Questions on a nanobody and the surface it covers on 8-oxo-dGTP diphosphatase

The surface that the binder covers is a mixed one. Part of it is a run of strands showing oily side chains, part is a set of loops with prolines, glycines and basic residues, and part is a helix lined with glutamates. It belongs to 8-oxo-dGTP diphosphatase from an alphaproteobacterium, an enzyme that clears an oxidized building block before it can enter DNA. The binder is a nanobody, a single antibody domain that meets its target mainly through three loops, CDR1, CDR2 and CDR3. Both the structures and the binding outcomes discussed here are computed from models of the two proteins together, not measured. Residues are numbered sequentially along each chain, not by an antibody scheme.

Target sequence: MKNIIVAAGVLINENGDLLITERPPGKNMSGFWEFPGGKLEGSETPELALVRELKEELEIIVLTTYLKPLTFITHEYPQFNLLMLVYILRKWEGNPVSAEKQKLAWVSKERLQEYDMLPADKPIISILTTQNFNPKY
Starting nanobody: QVQLVESGGGLVQAGGSLRLSCVVSGSYGEIIYYGWYRQAPGKQRELVAAISDDGSTTYVDSVKGRFTISKDNAKKTVYLQMNSLKPEDTADYFCNLVWIERRVRDVWGQGTQVTVSS

Predicted starting complex, target first:
Amino acid sequence: MKNIIVAAGVLINENGDLLITERPPGKNMSGFWEFPGGKLEGSETPELALVRELKEELEIIVLTTYLKPLTFITHEYPQFNLLMLVYILRKWEGNPVSAEKQKLAWVSKERLQEYDMLPADKPIISILTTQNFNPKY
Amino acid sequence: QVQLVESGGGLVQAGGSLRLSCVVSGSYGEIIYYGWYRQAPGKQRELVAAISDDGSTTYVDSVKGRFTISKDNAKKTVYLQMNSLKPEDTADYFCNLVWIERRVRDVWGQGTQVTVSS
Repeated sequence: MKNIIVAAGVLINENGDLLITERPPGKNMSGFWEFPGGKLEGSETPELALVRELKEELEIIVLTTYLKPLTFITHEYPQFNLLMLVYILRKWEGNPVSAEKQKLAWVSKERLQEYDMLPADKPIISILTTQNFNPKY
Repeated sequence: QVQLVESGGGLVQAGGSLRLSCVVSGSYGEIIYYGWYRQAPGKQRELVAAISDDGSTTYVDSVKGRFTISKDNAKKTVYLQMNSLKPEDTADYFCNLVWIERRVRDVWGQGTQVTVSS
């Protein structure tokens, strides 16, 4: 059984809001929201993959030292396993923009459950909304 | 946009056969697998069979030896050959395509009804 590894980023701005993106209407899985990120390529570390994905999706520059591990998530599919490595970051160069025509939204952690998130991303919401998570850290 | 259109469902007597087809159109990334799922009234949707891009297959135990999943890459079509049908096979059957771009993506067809009479 093959493993697929994805790195995802929870960007937190000065208001404590989190960045999520939605595929445009008419694209596959339109109406679903997700945290930015993507599959590891070649011999990338998860941090390097996330840095690359954030540049490609949002046109921001991120150093690997800005990334703080948050959690990892496993999900079993019929023909493969997904391992998603999730990082938090509060610092980046530039302003996130829609580089791939996706919609962007800054959303408080309390309001994340109001969005139709991809199934694989839903456990991230649970972690972010628990009493154990303090956005000031 | 990826679309899946199922066909081939219908009413059949127990012991009979049906062949379901799912035609895939649109643009997608690297395919991981195709799946056939079914949902009987009052039950959760369950996997019936899956076929990966390299041709590896998985079946739920209740259909092994009776159902065969296959694909035709040139026609962008996935098939489910259903033999020795039983009334318990009655359900809506759904095609599923799973691929990866940046993240794992999937899409579902609208479904096709299979009814097996005794």

In the starting model, CDR3 reaches the glutamates and the basic loops, while CDR1 and CDR2 lie near the target's P78, Q79 and F80. Each mutant below is compared with the working design, meaning the best design so far. Try to answer each question before reading on.

True or false: the mutant with R102V, R103M and R105Q, all in CDR3, binds the target about as well as the working design? False; it is predicted to bind far worse, and the working design stays as it is. R102 forms salt bridges with the target's E53, E56, E57 and E100, R103 with D121, and R105 with E34. The model gives no reliable placement for the new side chains. A likely reason for the drop is that three positive charges facing acids are lost together, though the mutant can't say which matters most.

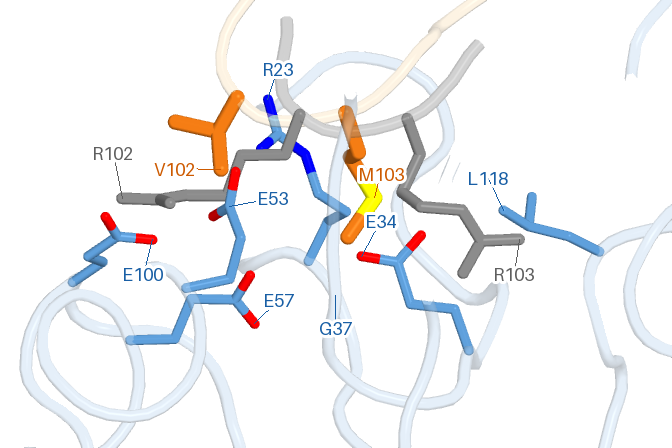
Close-up of R102V and R103M laid onto the earlier design's pose, with the old side chains gray, the new ones orange and target residues including R23, E34, E53, E57 and E100 blue. The close-ups each come from a single predicted structure, whose polar contacts are dashed; the text counts only contacts that most of the models share.

Is Y33R, a change in CDR1, an upgrade or a downgrade for binding? A large downgrade, by prediction, so Y33 stays. This tyrosine lies against the target's P78, Q79 and F80. Arginine's position in the model is uncertain, but it is charged and lacks an aromatic ring, which probably suits the proline and phenylalanine less well. As the only change, it points directly at this position.

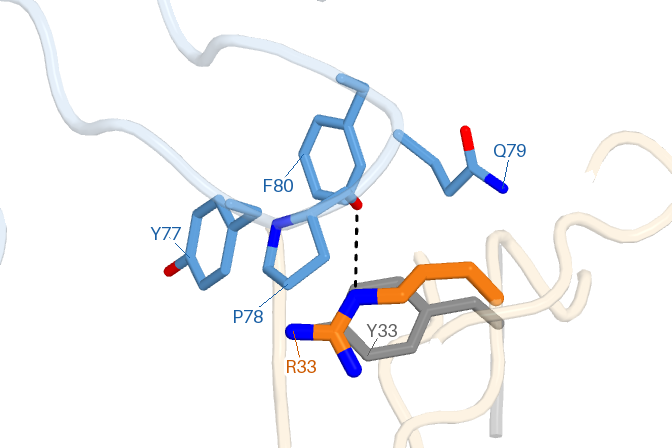
Close-up of Y33R with the target's Y77, P78, Q79 and F80.

Gain, loss or no change from I51N and S52G in CDR2 together with R105K in CDR3? A plain loss in the prediction; none of the three is kept. S52 touches the target's Q79, I51 has only a slight contact there, and R105 pairs with E34 while sitting close to the like-charged R23. Lysine keeps the positive charge, so charge alone doesn't explain the result. The new contacts can't be read with confidence, and the blame can't be divided.

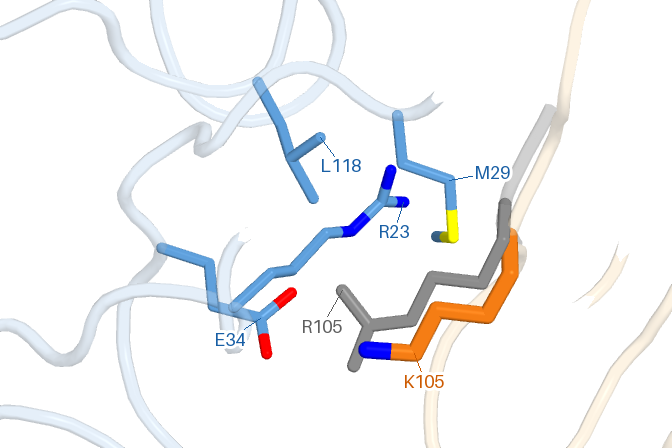
Close-up of R105K with the target's R23, M29, E34 and L118.

If we make R103Y in CDR3, do we lose affinity? Yes, predicted affinity falls a long way, and R103 remains. The arginine forms a salt bridge with the target's D121, a hydrogen bond to the backbone of F35 and a contact with V6. Tyrosine has no positive charge to offer D121, which is a probable reason for the drop. Its own contacts are not modelled reliably, but here the change stands alone, so the position clearly matters to the prediction.

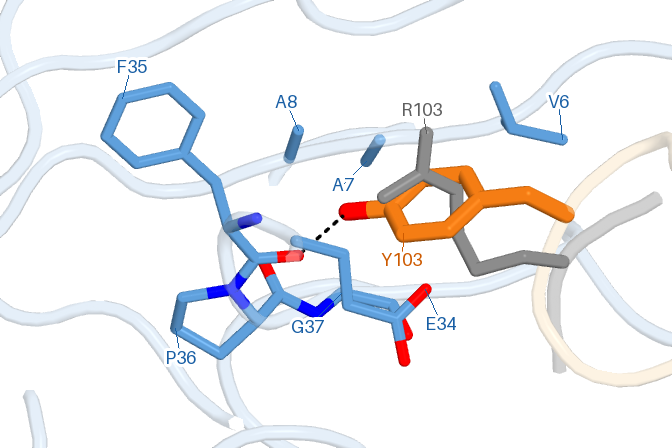
Close-up of R103Y with target residues including V6, E34, F35 and G37.

What is your verdict on S52H in CDR2 with E101W, R102Y and V104W in CDR3: a help, a hindrance, or neither? A severe hindrance, as predicted, and the working design is unchanged. Before the changes, S52 touches the target's Q79, E101 pairs with R23, R102 pairs with the glutamates, and V104 rests on F80. The mutant swaps in three large aromatic side chains and removes charges of both signs, so crowding and lost charge pairing are both plausible. With no dependable placement for the new residues, the model can't separate them.

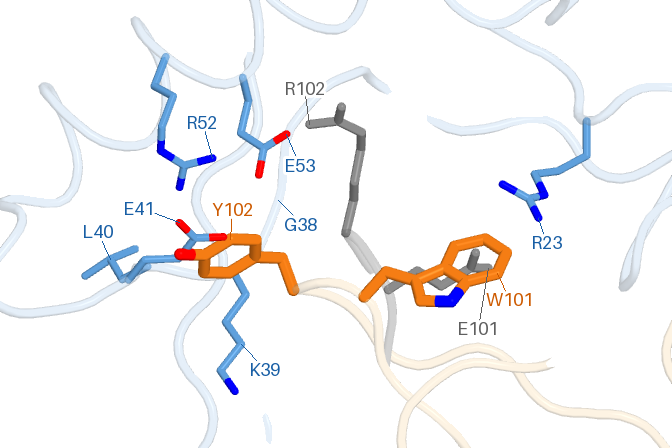
Close-up of R102Y and E101W laid onto the earlier design's pose, with target residues including R23, K39, E41 and E53.

What happens to binding if we go with A50M in CDR2? It gets weaker in the prediction, plainly though not drastically, and A50 is retained. The small alanine sits against the target's Q79. Methionine is much longer, and the likely trouble is room: a bulky side chain may not fit where a small one does. Its final position is uncertain, so this remains an inference from size.

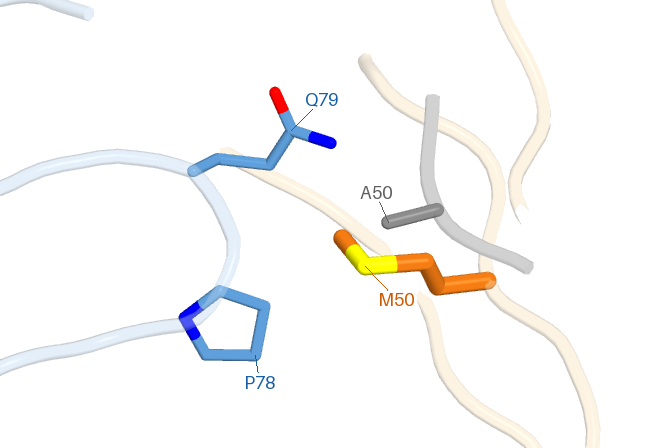
Close-up of A50M with the target's P78 and Q79.

True or false: with I51G, S52D and S56Q, all in CDR2, the mutant and the working design bind about equally? False; the mutant is predicted to bind far worse, and nothing carries forward. All three positions lie near the target's Q79, with S52 making the main contact and I51 and S56 only grazing it. The new contacts are not resolved with confidence. The mutant therefore shows that this combination is unfavorable, without showing which change is responsible.

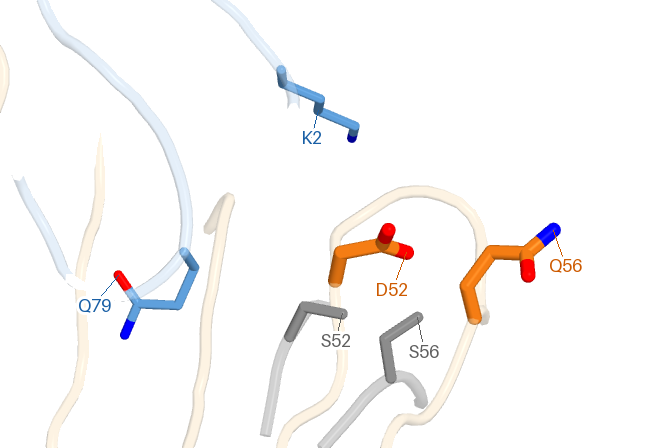
Close-up of S52D and S56Q with the target's K2 and Q79.

Is the pair D54E in CDR2 and R102H in CDR3 an upgrade or a downgrade? An upgrade, by prediction, and both changes join the working design. D54 has no steady contact with the target, whereas E54 forms a salt bridge with K2. H102 gives up the arginine's salt bridges but hydrogen-bonds to E53 and E100, stays against the neighboring glutamates, and keeps the backbone pairing with K39. Histidine is polar and can carry a positive charge, so it can plausibly suit this acidic patch. The gain belongs to the pair, since neither change is tested alone.

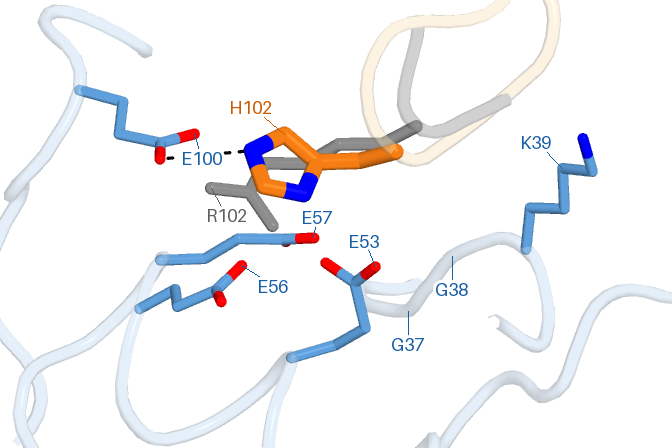
Close-up of R102H with target residues including K39, E53, E56, E57 and E100.

Gain, loss or no change from V104I in CDR3? No real change in predicted binding, so the working design keeps V104. Valine touches the target's Y77 and F80, and its backbone hydrogen-bonds to R23. Isoleucine keeps the two aromatic contacts and adds I4, but that backbone bond goes, as does the salt bridge between the binder's D106 and R23. The extra oily contact may roughly offset what is lost.

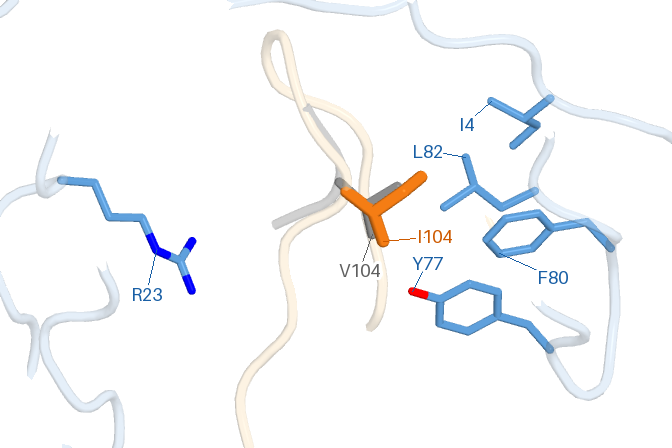
Close-up of V104I with the target's I4, R23, Y77, F80 and L82.

If we make S52P in CDR2 and R103I, R105Q and V107L in CDR3, do we lose affinity? Yes, a great deal of it, according to the prediction, and all four are dropped. S52 touches the target's Q79, and V107 touches M29. R103 and R105 form salt bridges with D121 and E34. Losing two positive charges that face acids is a likely contributor, but the new side chains are not placed reliably and the four changes can't be told apart.

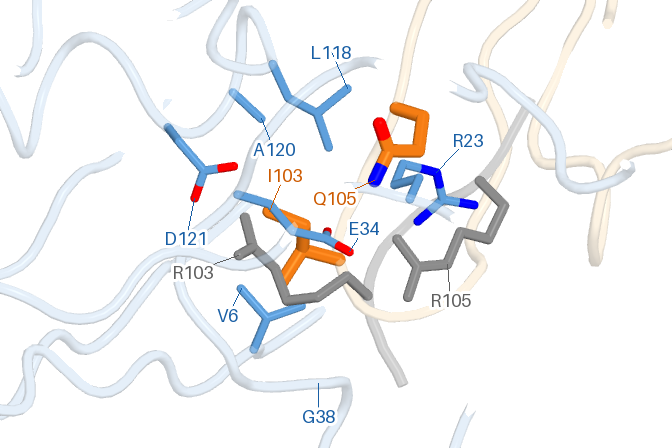
Close-up of R103I and R105Q with target residues including V6, R23, E34 and D121.

Your verdict on A50S in CDR2 with V104I and D106E in CDR3: a help, a hindrance, or neither? A help, by prediction, and all three are now part of the working design. S50 stays small and touches the target's Q79, with a hydrogen bond from its side chain where alanine used its backbone. I104 reaches I4 as well as Y77 and F80. E106 loses D106's salt bridge with R23 and has only a slight contact with M29. V104I alone made little difference, so the gain may come from the other two or from the combination; serine's added polarity next to glutamine is one plausible part of it.

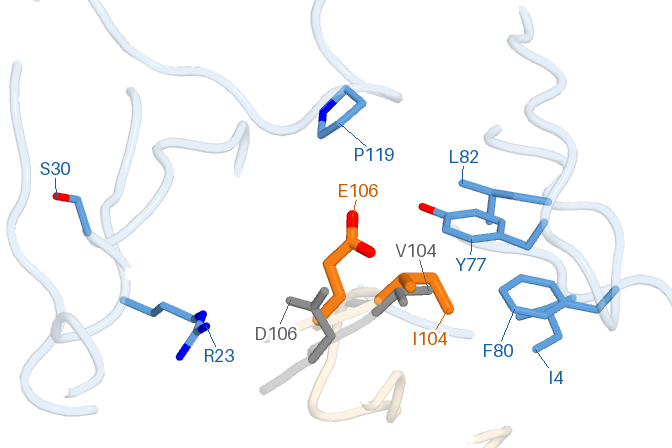
Close-up of V104I and D106E with target residues including I4, R23, Y77 and F80.

What happens to binding if we go with S50E and I51V in CDR2? It becomes far weaker in the prediction, and S50 and I51 stay. E50 still touches and hydrogen-bonds to the target's Q79, just as S50 does, so the direct contacts don't explain the drop. Elsewhere, the binder's L47 loses P78, and the backbone of S56 loses its bond to Q79. A larger, charged side chain may disturb this tight area, but I51V changes at the same time.

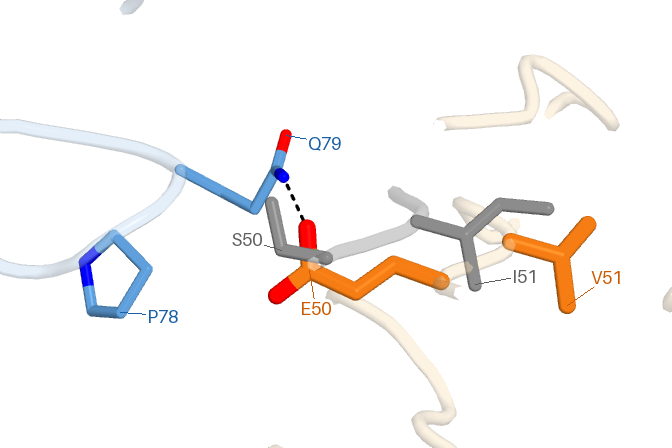
Close-up of S50E and I51V with the target's P78 and Q79.

True or false: a mutant with H102V, R103Q, I104D and R105G, all in CDR3, matches the working design? False; predicted binding is far worse, and the changes are discarded. They replace H102, which hydrogen-bonds to the target's E53 and E100; R103 and R105, which pair with D121 and E34; and I104, which lies on I4, Y77 and F80. Putting a negative charge among oily residues while removing positive ones opposite acids is a probable recipe for loss. The new contacts are too uncertain to rank the four.

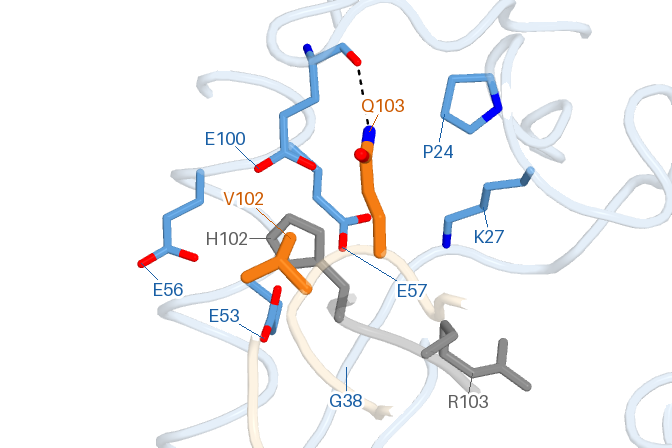
Close-up of H102V and R103Q with target residues including P24, K27, E53, E57 and E100.

Is I100V, in CDR3, an upgrade or a downgrade? An upgrade, by prediction, and V100 enters the working design. Both isoleucine and valine rest against the target's K39, and no other contact is recorded as changing. The contacts therefore don't explain the benefit. Valine is slightly smaller, but nothing in the model shows that size is the cause. Because the change is made alone, the improvement can at least be tied to this position.

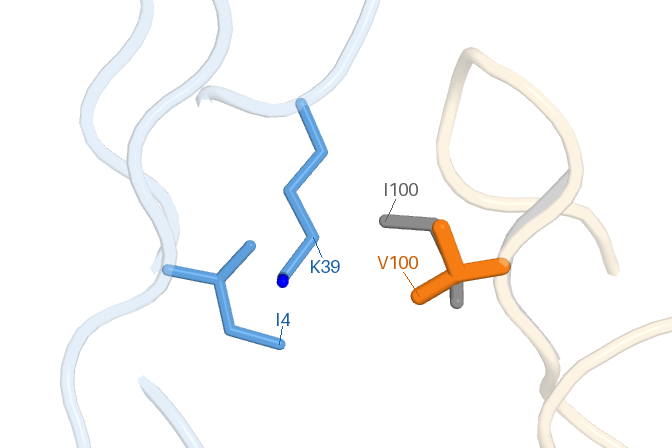
Close-up of I100V with the target's I4 and K39.

Gain, loss or no change from I32L in CDR1 with S56D in CDR2? Essentially no change in predicted binding, so neither is adopted here. L32 touches the target's I4 and F80 just as I32 does, and residue 56 keeps its backbone hydrogen bond to Q79. The binder's V98 also gains a contact with F80. Isoleucine and leucine are equally oily and similar in size, which fits the flat result.

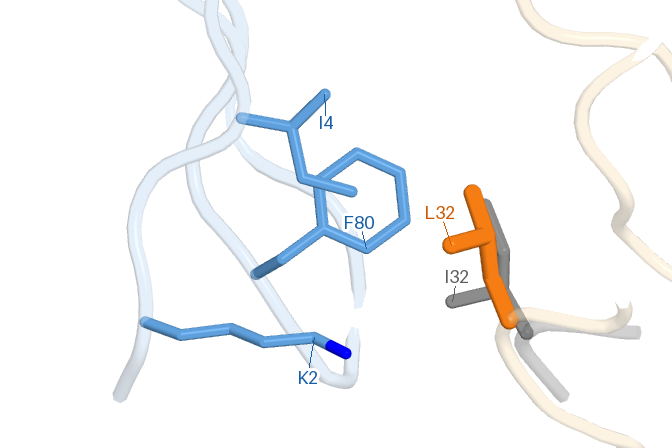
Close-up of I32L with the target's K2, I4 and F80.

If we make S50A in CDR2 with H102R and R105Y in CDR3, do we lose affinity? Yes, by a wide margin in the prediction, and the working design is kept. R102 does regain salt bridges with the target's E53, E56, E57 and E100. However, A50 loses Q79 and touches P78 instead, and Y105 gives up the salt bridge with E34 for contacts with R23 and M29. The binder's E54 also loses K2. Restored charge at 102 evidently doesn't rescue the set, and the lost pairings elsewhere may outweigh it.

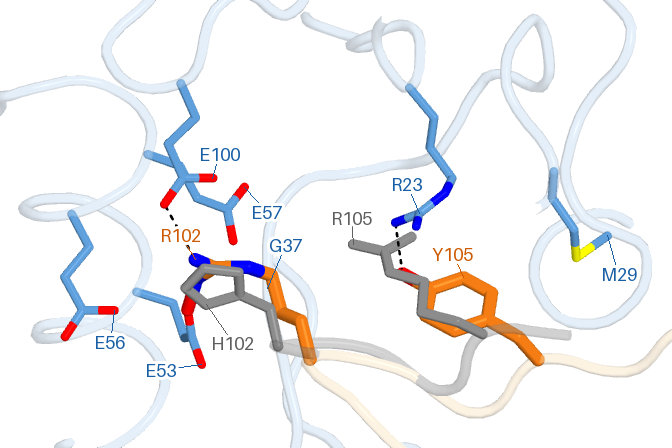
Close-up of H102R and R105Y with target residues including R23, M29, E53, E57 and E100.

Your verdict on I32L in CDR1, S56D in CDR2, and E101N and E106L in CDR3: a help, a hindrance, or neither? A help, as predicted, and all four are carried forward. L106 now rests on the target's F80, where E106 had no steady contact; an oily side chain plausibly suits that aromatic neighbor better than a charged one. N101 only grazes R23 and E100, L32 keeps I4 but loses F80, and D56 swaps its bond to Q79 for a slight touch on K2. The binder's Y37 gains P78 and Q79. Since I32L and S56D together made little difference before, the gain probably depends on E101N, E106L or both, but they are not separated.

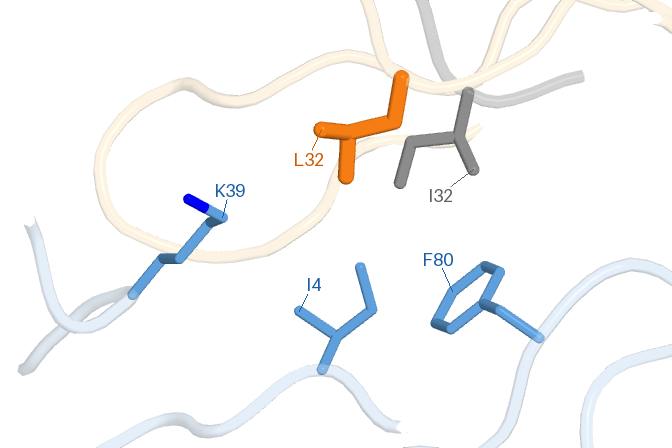
Close-up of I32L with the target's I4, K39 and F80.

This mutant is the overall best, and its predicted binding is far better than that of the starting nanobody. It differs from the start by I32L, A50S, D54E, S56D, I100V, E101N, R102H, V104I and D106L.

Final design: QVQLVESGGGLVQAGGSLRLSCVVSGSYGEILYYGWYRQAPGKQRELVASISDEGDTTYVDSVKGRFTISKDNAKKTVYLQMNSLKPEDTADYFCNLVWVNHRIRLVWGQGTQVTVSS

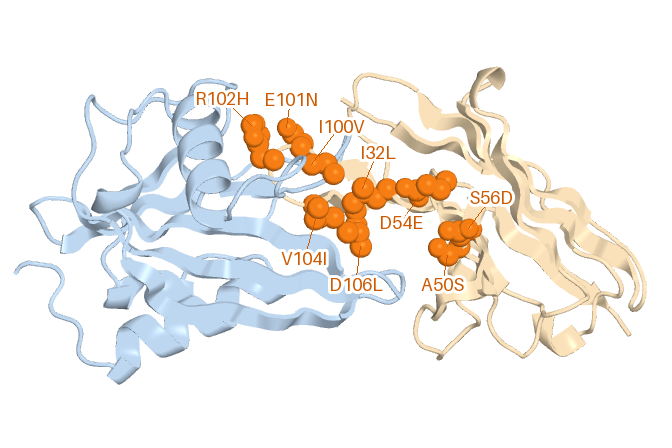
The whole final complex, with the target pale blue, the binder pale orange and the side chains that differ from the start shown as orange spheres.

What, then, does this target want from a binder? The predictions favor matching each part of the surface in kind. Opposite the acids, they favor arginine at 103, facing D121: every replacement tried goes with a large loss, including tyrosine on its own. Arginine at 105, facing E34, also looks worth keeping, although its replacements were always tested alongside other changes. At 102, beside the glutamates, histidine appears in the best design and arginine serves the start, while valine and tyrosine appear only in losing mutants.

Against the strands, the predictions favor an aromatic side chain at 33, where arginine alone costs a great deal, and oily ones at 32 and 104. Leucine or isoleucine seems acceptable at 32, and valine or isoleucine at 104. At 100, valine is preferred to isoleucine for reasons the contacts don't reveal. Leucine at 106 looks promising beside F80, but it arrived in company.

Near Q79, a small residue at 50 is the safer choice: methionine alone weakens predicted binding, and glutamate does badly alongside another change. Changes at 51 and 52 appear only in losing groups, so leaving I51 and S52 alone is prudent. Glutamate at 54, within reach of K2, is a reasonable but unisolated choice. The main things to avoid are stripping positive charge from 103 and 105, putting charge where the strands offer oily contacts, and crowding position 50. Whether any of these designs binds in reality remains unknown.